An exposed protein strand poses an awkward chemical problem. Its backbone offers hydrogen bonds to almost any sequence, while its side chains mix charged groups with greasy ones, so a binder must replace water in ways that suit both. Here the strand belonged to a DUF3846 domain-containing protein, and the binder was a nanobody. All structures and binding effects were computed, not measured.

Target: MSTTCTALVIPARLGDALKTVALEATTNTLQQLVGGHLESVSRGDWHVYLNAEGHLMNLPANIRAAQLIREAGLDLSDAARGTAVFLGRTERGGEADVPEHLLRRAAEMFGSPLAA

Starting nanobody: QVQLQESGGGLVQAGGSLRLSCAVSGSIYGFNSIDWYRQAPGKQRELVASLTSSGRTSYADSVKGRFTITRDNAKNTVYLQMNSLKPEDTAVYYCHAERRDPDDPDVTYQYWGQGTQVTVSS

Co-folded model of the target and the binder:
């Protein structure tokens, strides 16, 4: 697939390990990972996908994703809920591999993500 | 919670027309742009048409003159009128909305619908 990218996936449950996943960065694939319609927040060379219905579905808060987002320089107006999927972002808004700076930060904070 | 719901996709013969709808839960004025993207199997997601809150429109070169994006503020709905359809227009079409953070110009929020299939037969 021409849109295969490496994503950093952070599950909401603290007992579930962070993962790096090679995936097709299509809207349908990302919706399946977050379990619903997509929302995303972009900053610089990265963005994070979340379930747009997280509050409505009462999804659990994602503490690790919220911490990583803050450490990467973004102050969310709403709490991150449910599975969070981090990807890189091109200048034109296209999908790219999650940047190394974000992976390094996640490994420092939570331990190295498992390759999936 | 922002929800975008597409409808109007289907099977159509080349040269035909379809109108896609995107119903927005909440006010469409809350977004800097509402857009249509499409993605065919094995291809990258492509921005097809964009409509800013000020009413400015833009289109991919491949659809200029054939597609028109409009909005109905009373119904909180954005439309994509697709005329003179070609087999290469076959794709899943996604409604997309973007809001820029008023306090930080480097931050944007984006929302996607579930997609609607458009298939153009030759």

Numbering runs sequentially along each chain, without an antibody scheme. Initially, the nanobody's CDR3 loop paired backbone to backbone with target S40 and S42, and framework W112 did likewise with target L38. Framework R45 formed a salt bridge with target E95. Substitutions always refer to the nanobody, and the starting design was the first running best.

The first variant, T108L+Q110K, changed the residues pairing with target S42 and S40; Q110 also hydrogen-bonded to S42. It made predicted binding weaker. The backbone pairing survived, but that extra bond disappeared, which may account for some of the loss.

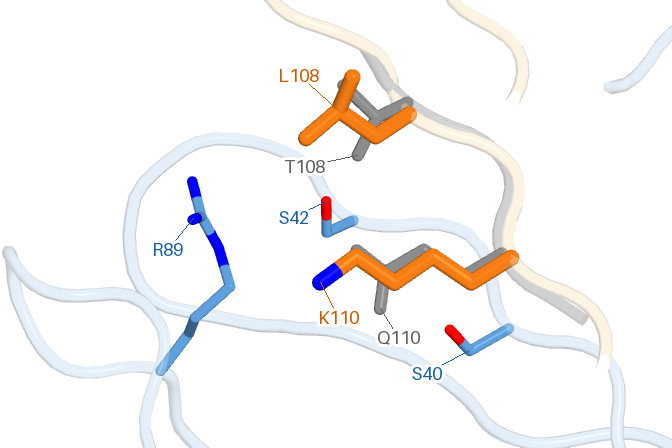
T108L+Q110K near target S40, S42 and R89, with old side chains gray, new ones orange and target residues blue. In every panel, a dashed line is a polar contact in that particular model; the text counts only contacts that most of the models share.

D106T+T108N altered an aspartate that grazed target S42, R43 and G44, plus the threonine paired with S42. The short version: likely worse binding. No reliable pose emerged, leaving the cause unclear.

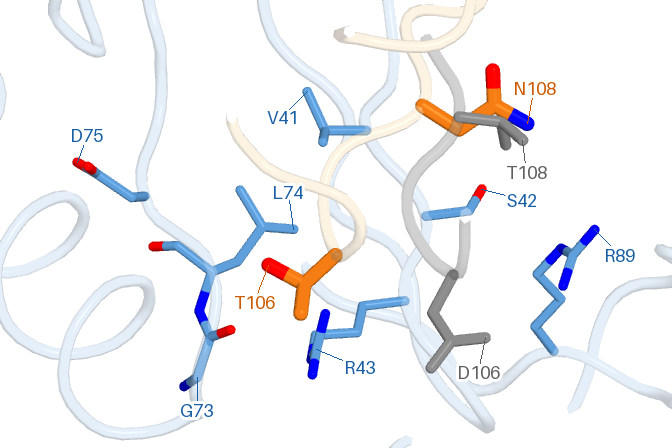
D106T+T108N overlaid on the earlier pose, near target S42, R43 and L74.

Y109F+Q110H replaced the tyrosine resting on target V41 and the glutamine bonded to S40 and S42. With both in the sequence, predicted affinity was about unchanged, so the starting design stayed. F109 also reached target L76, while H110 kept the bonds and leaned on S40. Both rings apparently preserved what mattered.

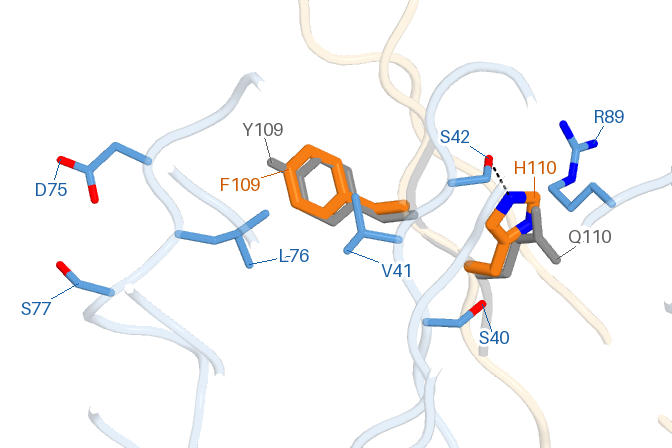
Y109F+Q110H near target S40, V41, S42 and L76.

V107M+T108S changed the valine lying against target R43 and L74, and its neighbor paired with S42. Put simply, this binder was predicted to stick less tightly. Its placement was uncertain. Both substitutions removed a branch near the backbone, possibly weakening the loop's preference for an extended strand.

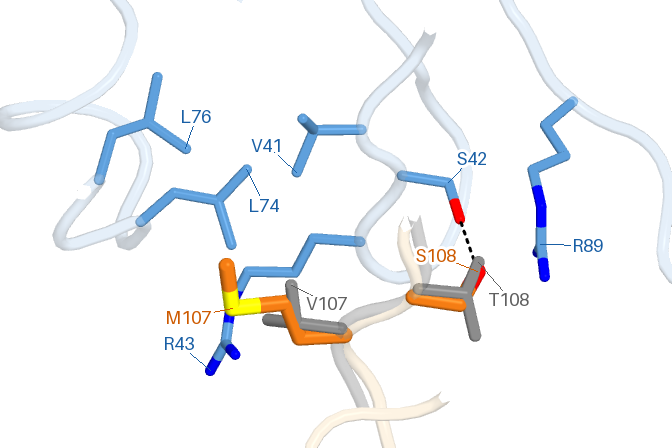
V107M+T108S near target S42, R43 and L74.

Y109H+Y111F exchanged the tyrosines touching target V41 and E39, respectively. Following this change, the binder was expected to hold about as tightly as the running best, which remained in place. The new rings kept those contacts, suggesting that neither hydroxyl was essential.

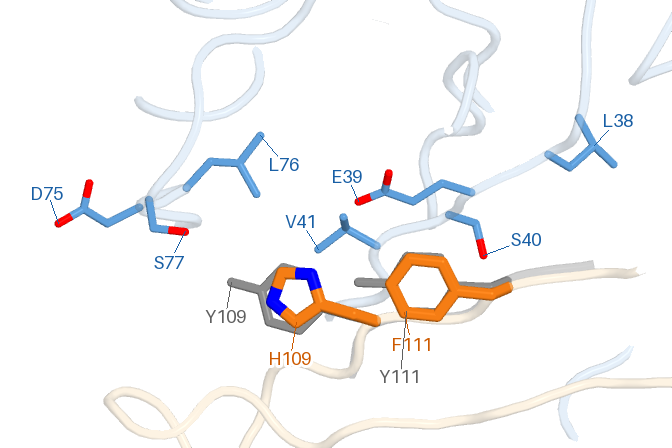
Y109H+Y111F near target E39 and V41.

D106H+V107M replaced the aspartate skirting target S42 through G44 and the valine against R43 and L74. It made predicted binding much weaker, with no dependable pose. Methionine had now appeared in two such variants, though never alone.

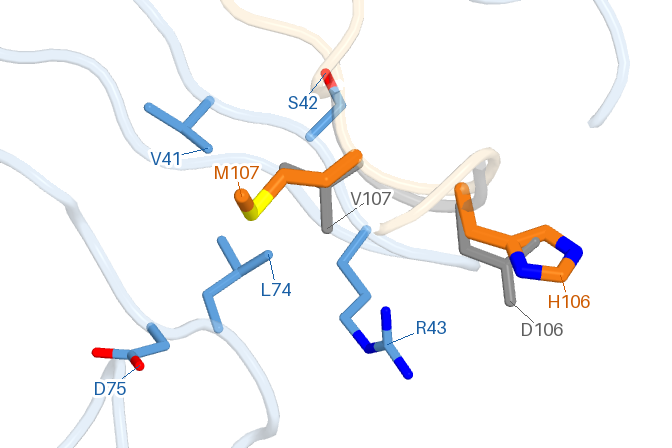
D106H+V107M near target S42, R43 and L74.

D106Y+Y111N changed that same lightly engaged aspartate and the ring on target E39. The short version: likely worse binding. Y106 gained a backbone bond with target G44, but N111 only brushed the surface, and framework G113 lost its bond to target Q31. Those losses may have outweighed the gain.

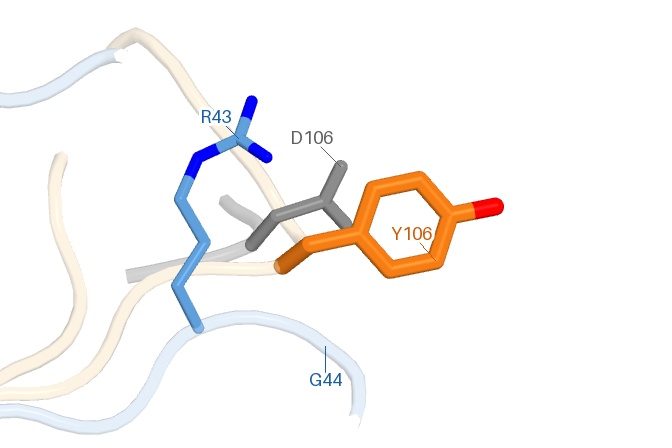
D106Y near target R43 and G44.

V107W+Q110H revisited the valine on target R43 and L74 and the glutamine bonded to S40 and S42. With this pair, predicted affinity was higher, making it the running best. W107 spread across target V41, S42, R43, W46, I69, A72 and L74. H110 kept its bonds and packed against S40 and V41. Nanobody D106 gained a salt bridge to target R43, and Q44 a bond to target E95, although some other framework contacts lapsed. Tryptophan's broad ring probably buried nonpolar surface beyond valine's reach. Since H110 had appeared in a neutral pair, W107 was the likelier contributor, but it was not tested alone.

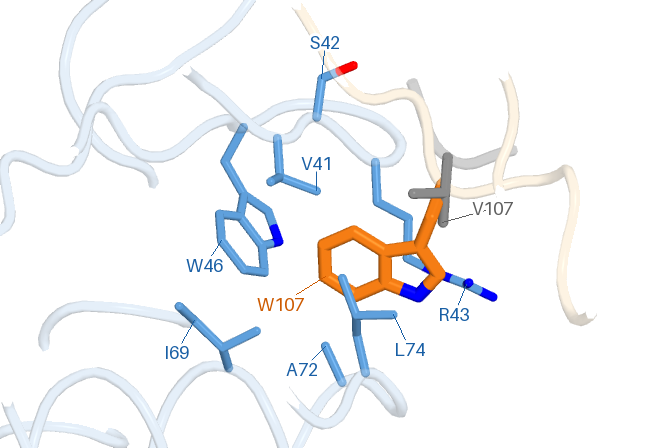
V107W among target V41, S42, R43, W46, I69, A72 and L74.

T108V+H110K changed the threonine paired with target S42 and the histidine contacting S40 through S42. Put simply, the binder was predicted to stick far less tightly. The backbone bonds persisted, but K110 lost histidine's packing and S42 bond and brought positive charge near target R89. Repulsion would fit both lysine variants.

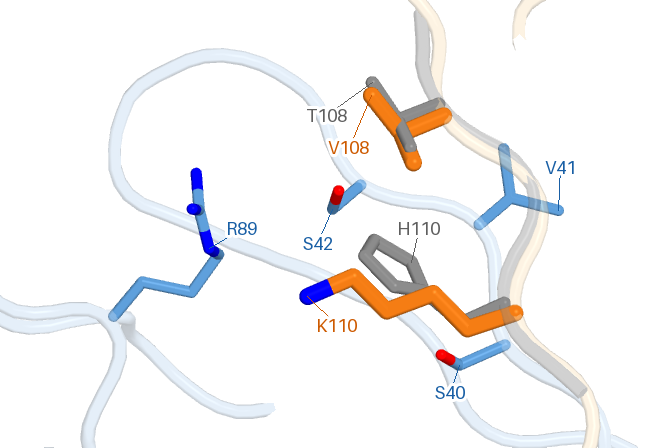
T108V+H110K near target S40, V41, S42 and R89.

Y109N+Y111I replaced the ring on target V41 and another that now scarcely met E39. Following these substitutions, the binder was expected to bind much less tightly, and it could not be placed reliably. Losing the ring at 109 was a plausible cause, since phenylalanine and histidine had been tolerated there.

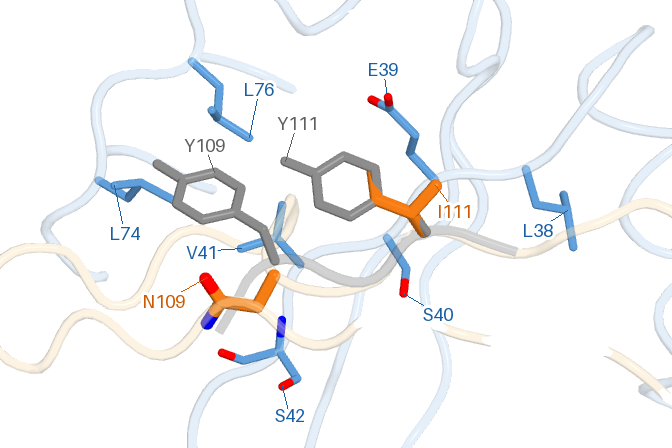
Y109N+Y111I overlaid on the earlier pose, near target E39, S40 and V41.

N32D+Y111L combined a CDR1 position lacking steady target contact with the tyrosine grazing target E39. It made predicted binding stronger and became the running best. D32 still had no steady contact, and L111 only skimmed target L38, E39 and A52. However, framework Q1 and Q3 engaged target E53, and W112 regained its backbone bond with L38. Any benefit seemed indirect and could not be assigned to either substitution.

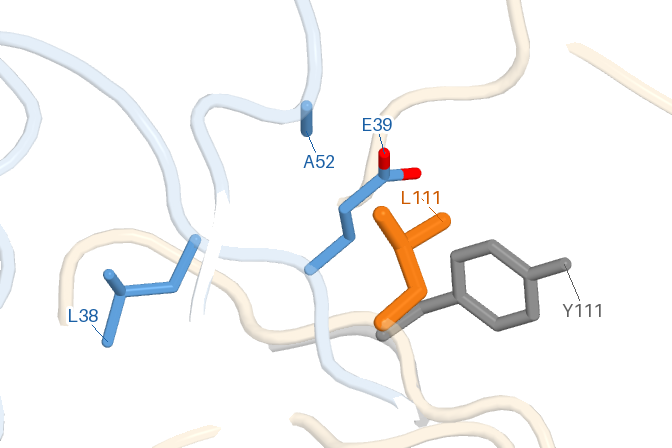
Y111L near target L38, E39 and A52.

D104F+Y109I changed an aspartate salt-bridged to target R43 and the tyrosine now touching V41 and L74. The short version: likely worse binding. F104 settled against target G73 and L74, while I109 hardly reached the strand. The new greasy contact apparently could not repay the lost charge pair and ring packing.

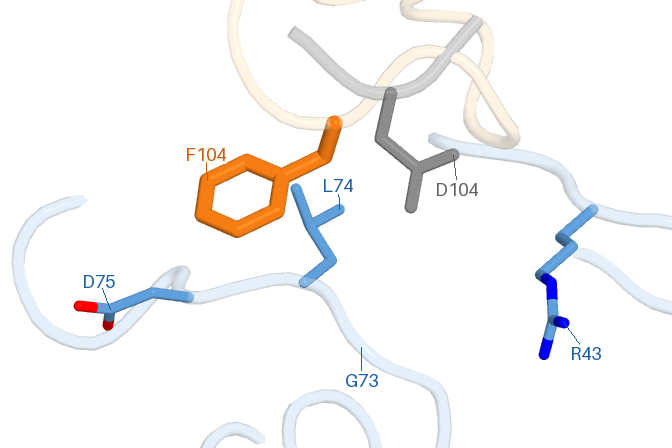
D104F near target R43, G73 and L74.

D106V+L111I replaced the other aspartate bridging to target R43 and the leucine skimming L38, E39 and A52. With these in the sequence, predicted affinity was essentially unchanged, and neither was kept. V106 still packed on R43, and I111 just brushed L38. Both salt bridges to R43 vanished, suggesting that they were dispensable and that Y109I may have mattered more in the preceding variant.

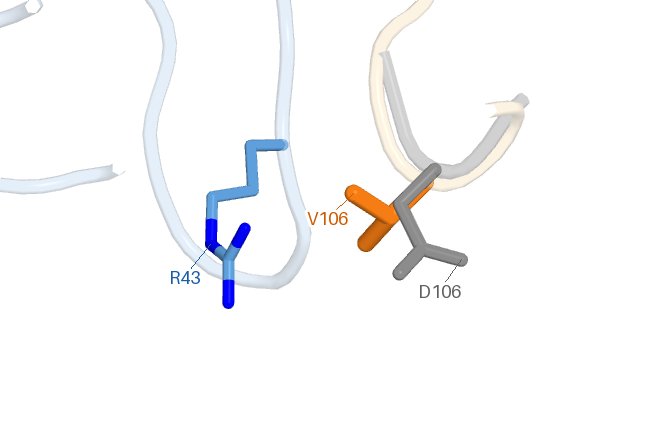
D106V beside target R43.

W107V+H110V shrank the tryptophan spanning target V41 to L74 and the histidine along S40 through S42. Put simply, the binder was predicted to stick much less tightly. V107 reached only L74, while V110 held on to S40 alone. Backbone pairing seemed unable to compensate for so much lost side-chain contact.

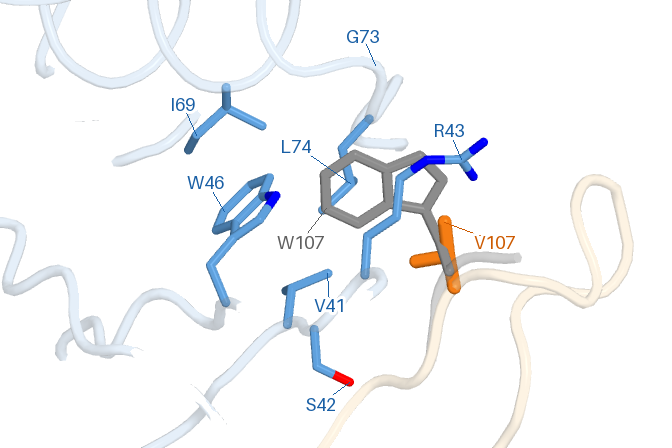
W107V near target V41, R43, W46, I69 and L74.

D106Q+W107N changed the aspartate bridging to target R43 and the tryptophan covering the neighboring nonpolar patch. Following this pair, the binder was expected to bind far less tightly. The pose shifted, and both amides hydrogen-bonded to R43, but N107 packed only against L74. Polar bonds were apparently a poor exchange for a buried ring.

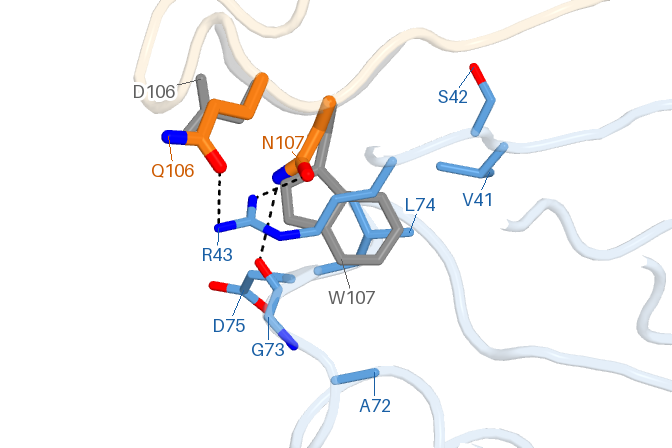
D106Q+W107N near target V41, R43, A72 and L74.

D101Y+W107L replaced an aspartate at the fringe of target L74 and that same tryptophan. It made predicted binding weaker. Y101 found no steady contact, and L107 touched V41 and L74 but missed W46, I69 and A72. Being greasy was probably insufficient without tryptophan's reach.

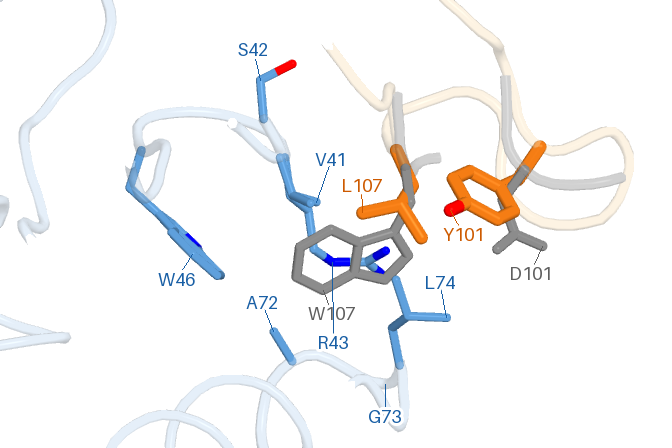
D101Y+W107L near target V41, W46, A72 and L74.

D101E+T108Y changed the aspartate brushing target L74 and the threonine paired with S42. The short version: likely better binding, and a new running best. E101 remained peripheral, and Y108 kept just the backbone bond. Elsewhere, W107 hydrogen-bonded to the backbone of target A72, Y109 moved from V41 to bond with E39, and D104 traded its R43 salt bridge for L74 packing. The loop may have settled more favorably, but the substituted residues' own contacts did not explain the gain.

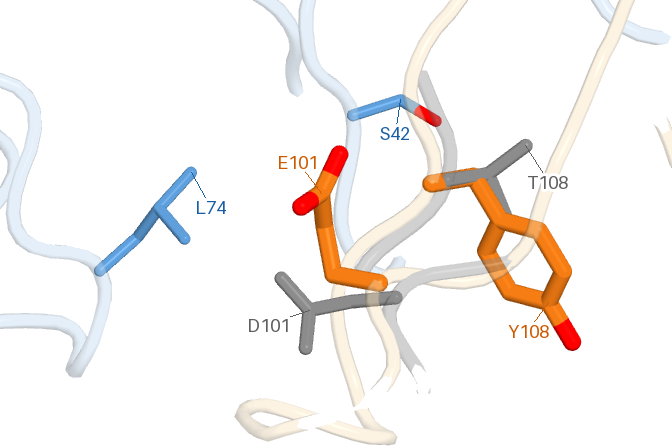
D101E+T108Y near target S42 and L74.

That variant was the best overall, carrying N32D, D101E, V107W, T108Y, Q110H and Y111L. It was predicted to bind far better than the start, with a confidently modelled interface.

Final nanobody: QVQLQESGGGLVQAGGSLRLSCAVSGSIYGFDSIDWYRQAPGKQRELVASLTSSGRTSYADSVKGRFTITRDNAKNTVYLQMNSLKPEDTAVYYCHAERREPDDPDWYYHLWGQGTQVTVSS

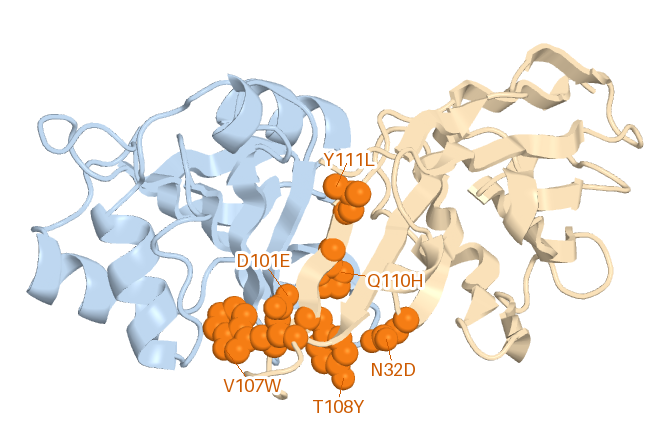
The final complex, with target pale blue, nanobody pale orange and side chains differing from the start as orange spheres.

For this target, the predictions favored backbone pairing from nanobody positions 108, 110 and 112 to target S42, S40 and L38, supported by framework Q44 and R45 at target E95. They favored tryptophan at 107, covering the patch around target V41, W46, I69, A72 and L74, and an aromatic ring at 109. At 110, histidine or glutamine supplied a hydrogen bond to target S42. Tyrosine suited 108 and leucine suited 111, for less clear reasons, while salt bridges to target R43 appeared optional. The choices to avoid were smaller side chains at 107, loss of the ring at 109, and positive charge at 110 near target R89. Because every variant changed two residues, each of these preferences remains an inference.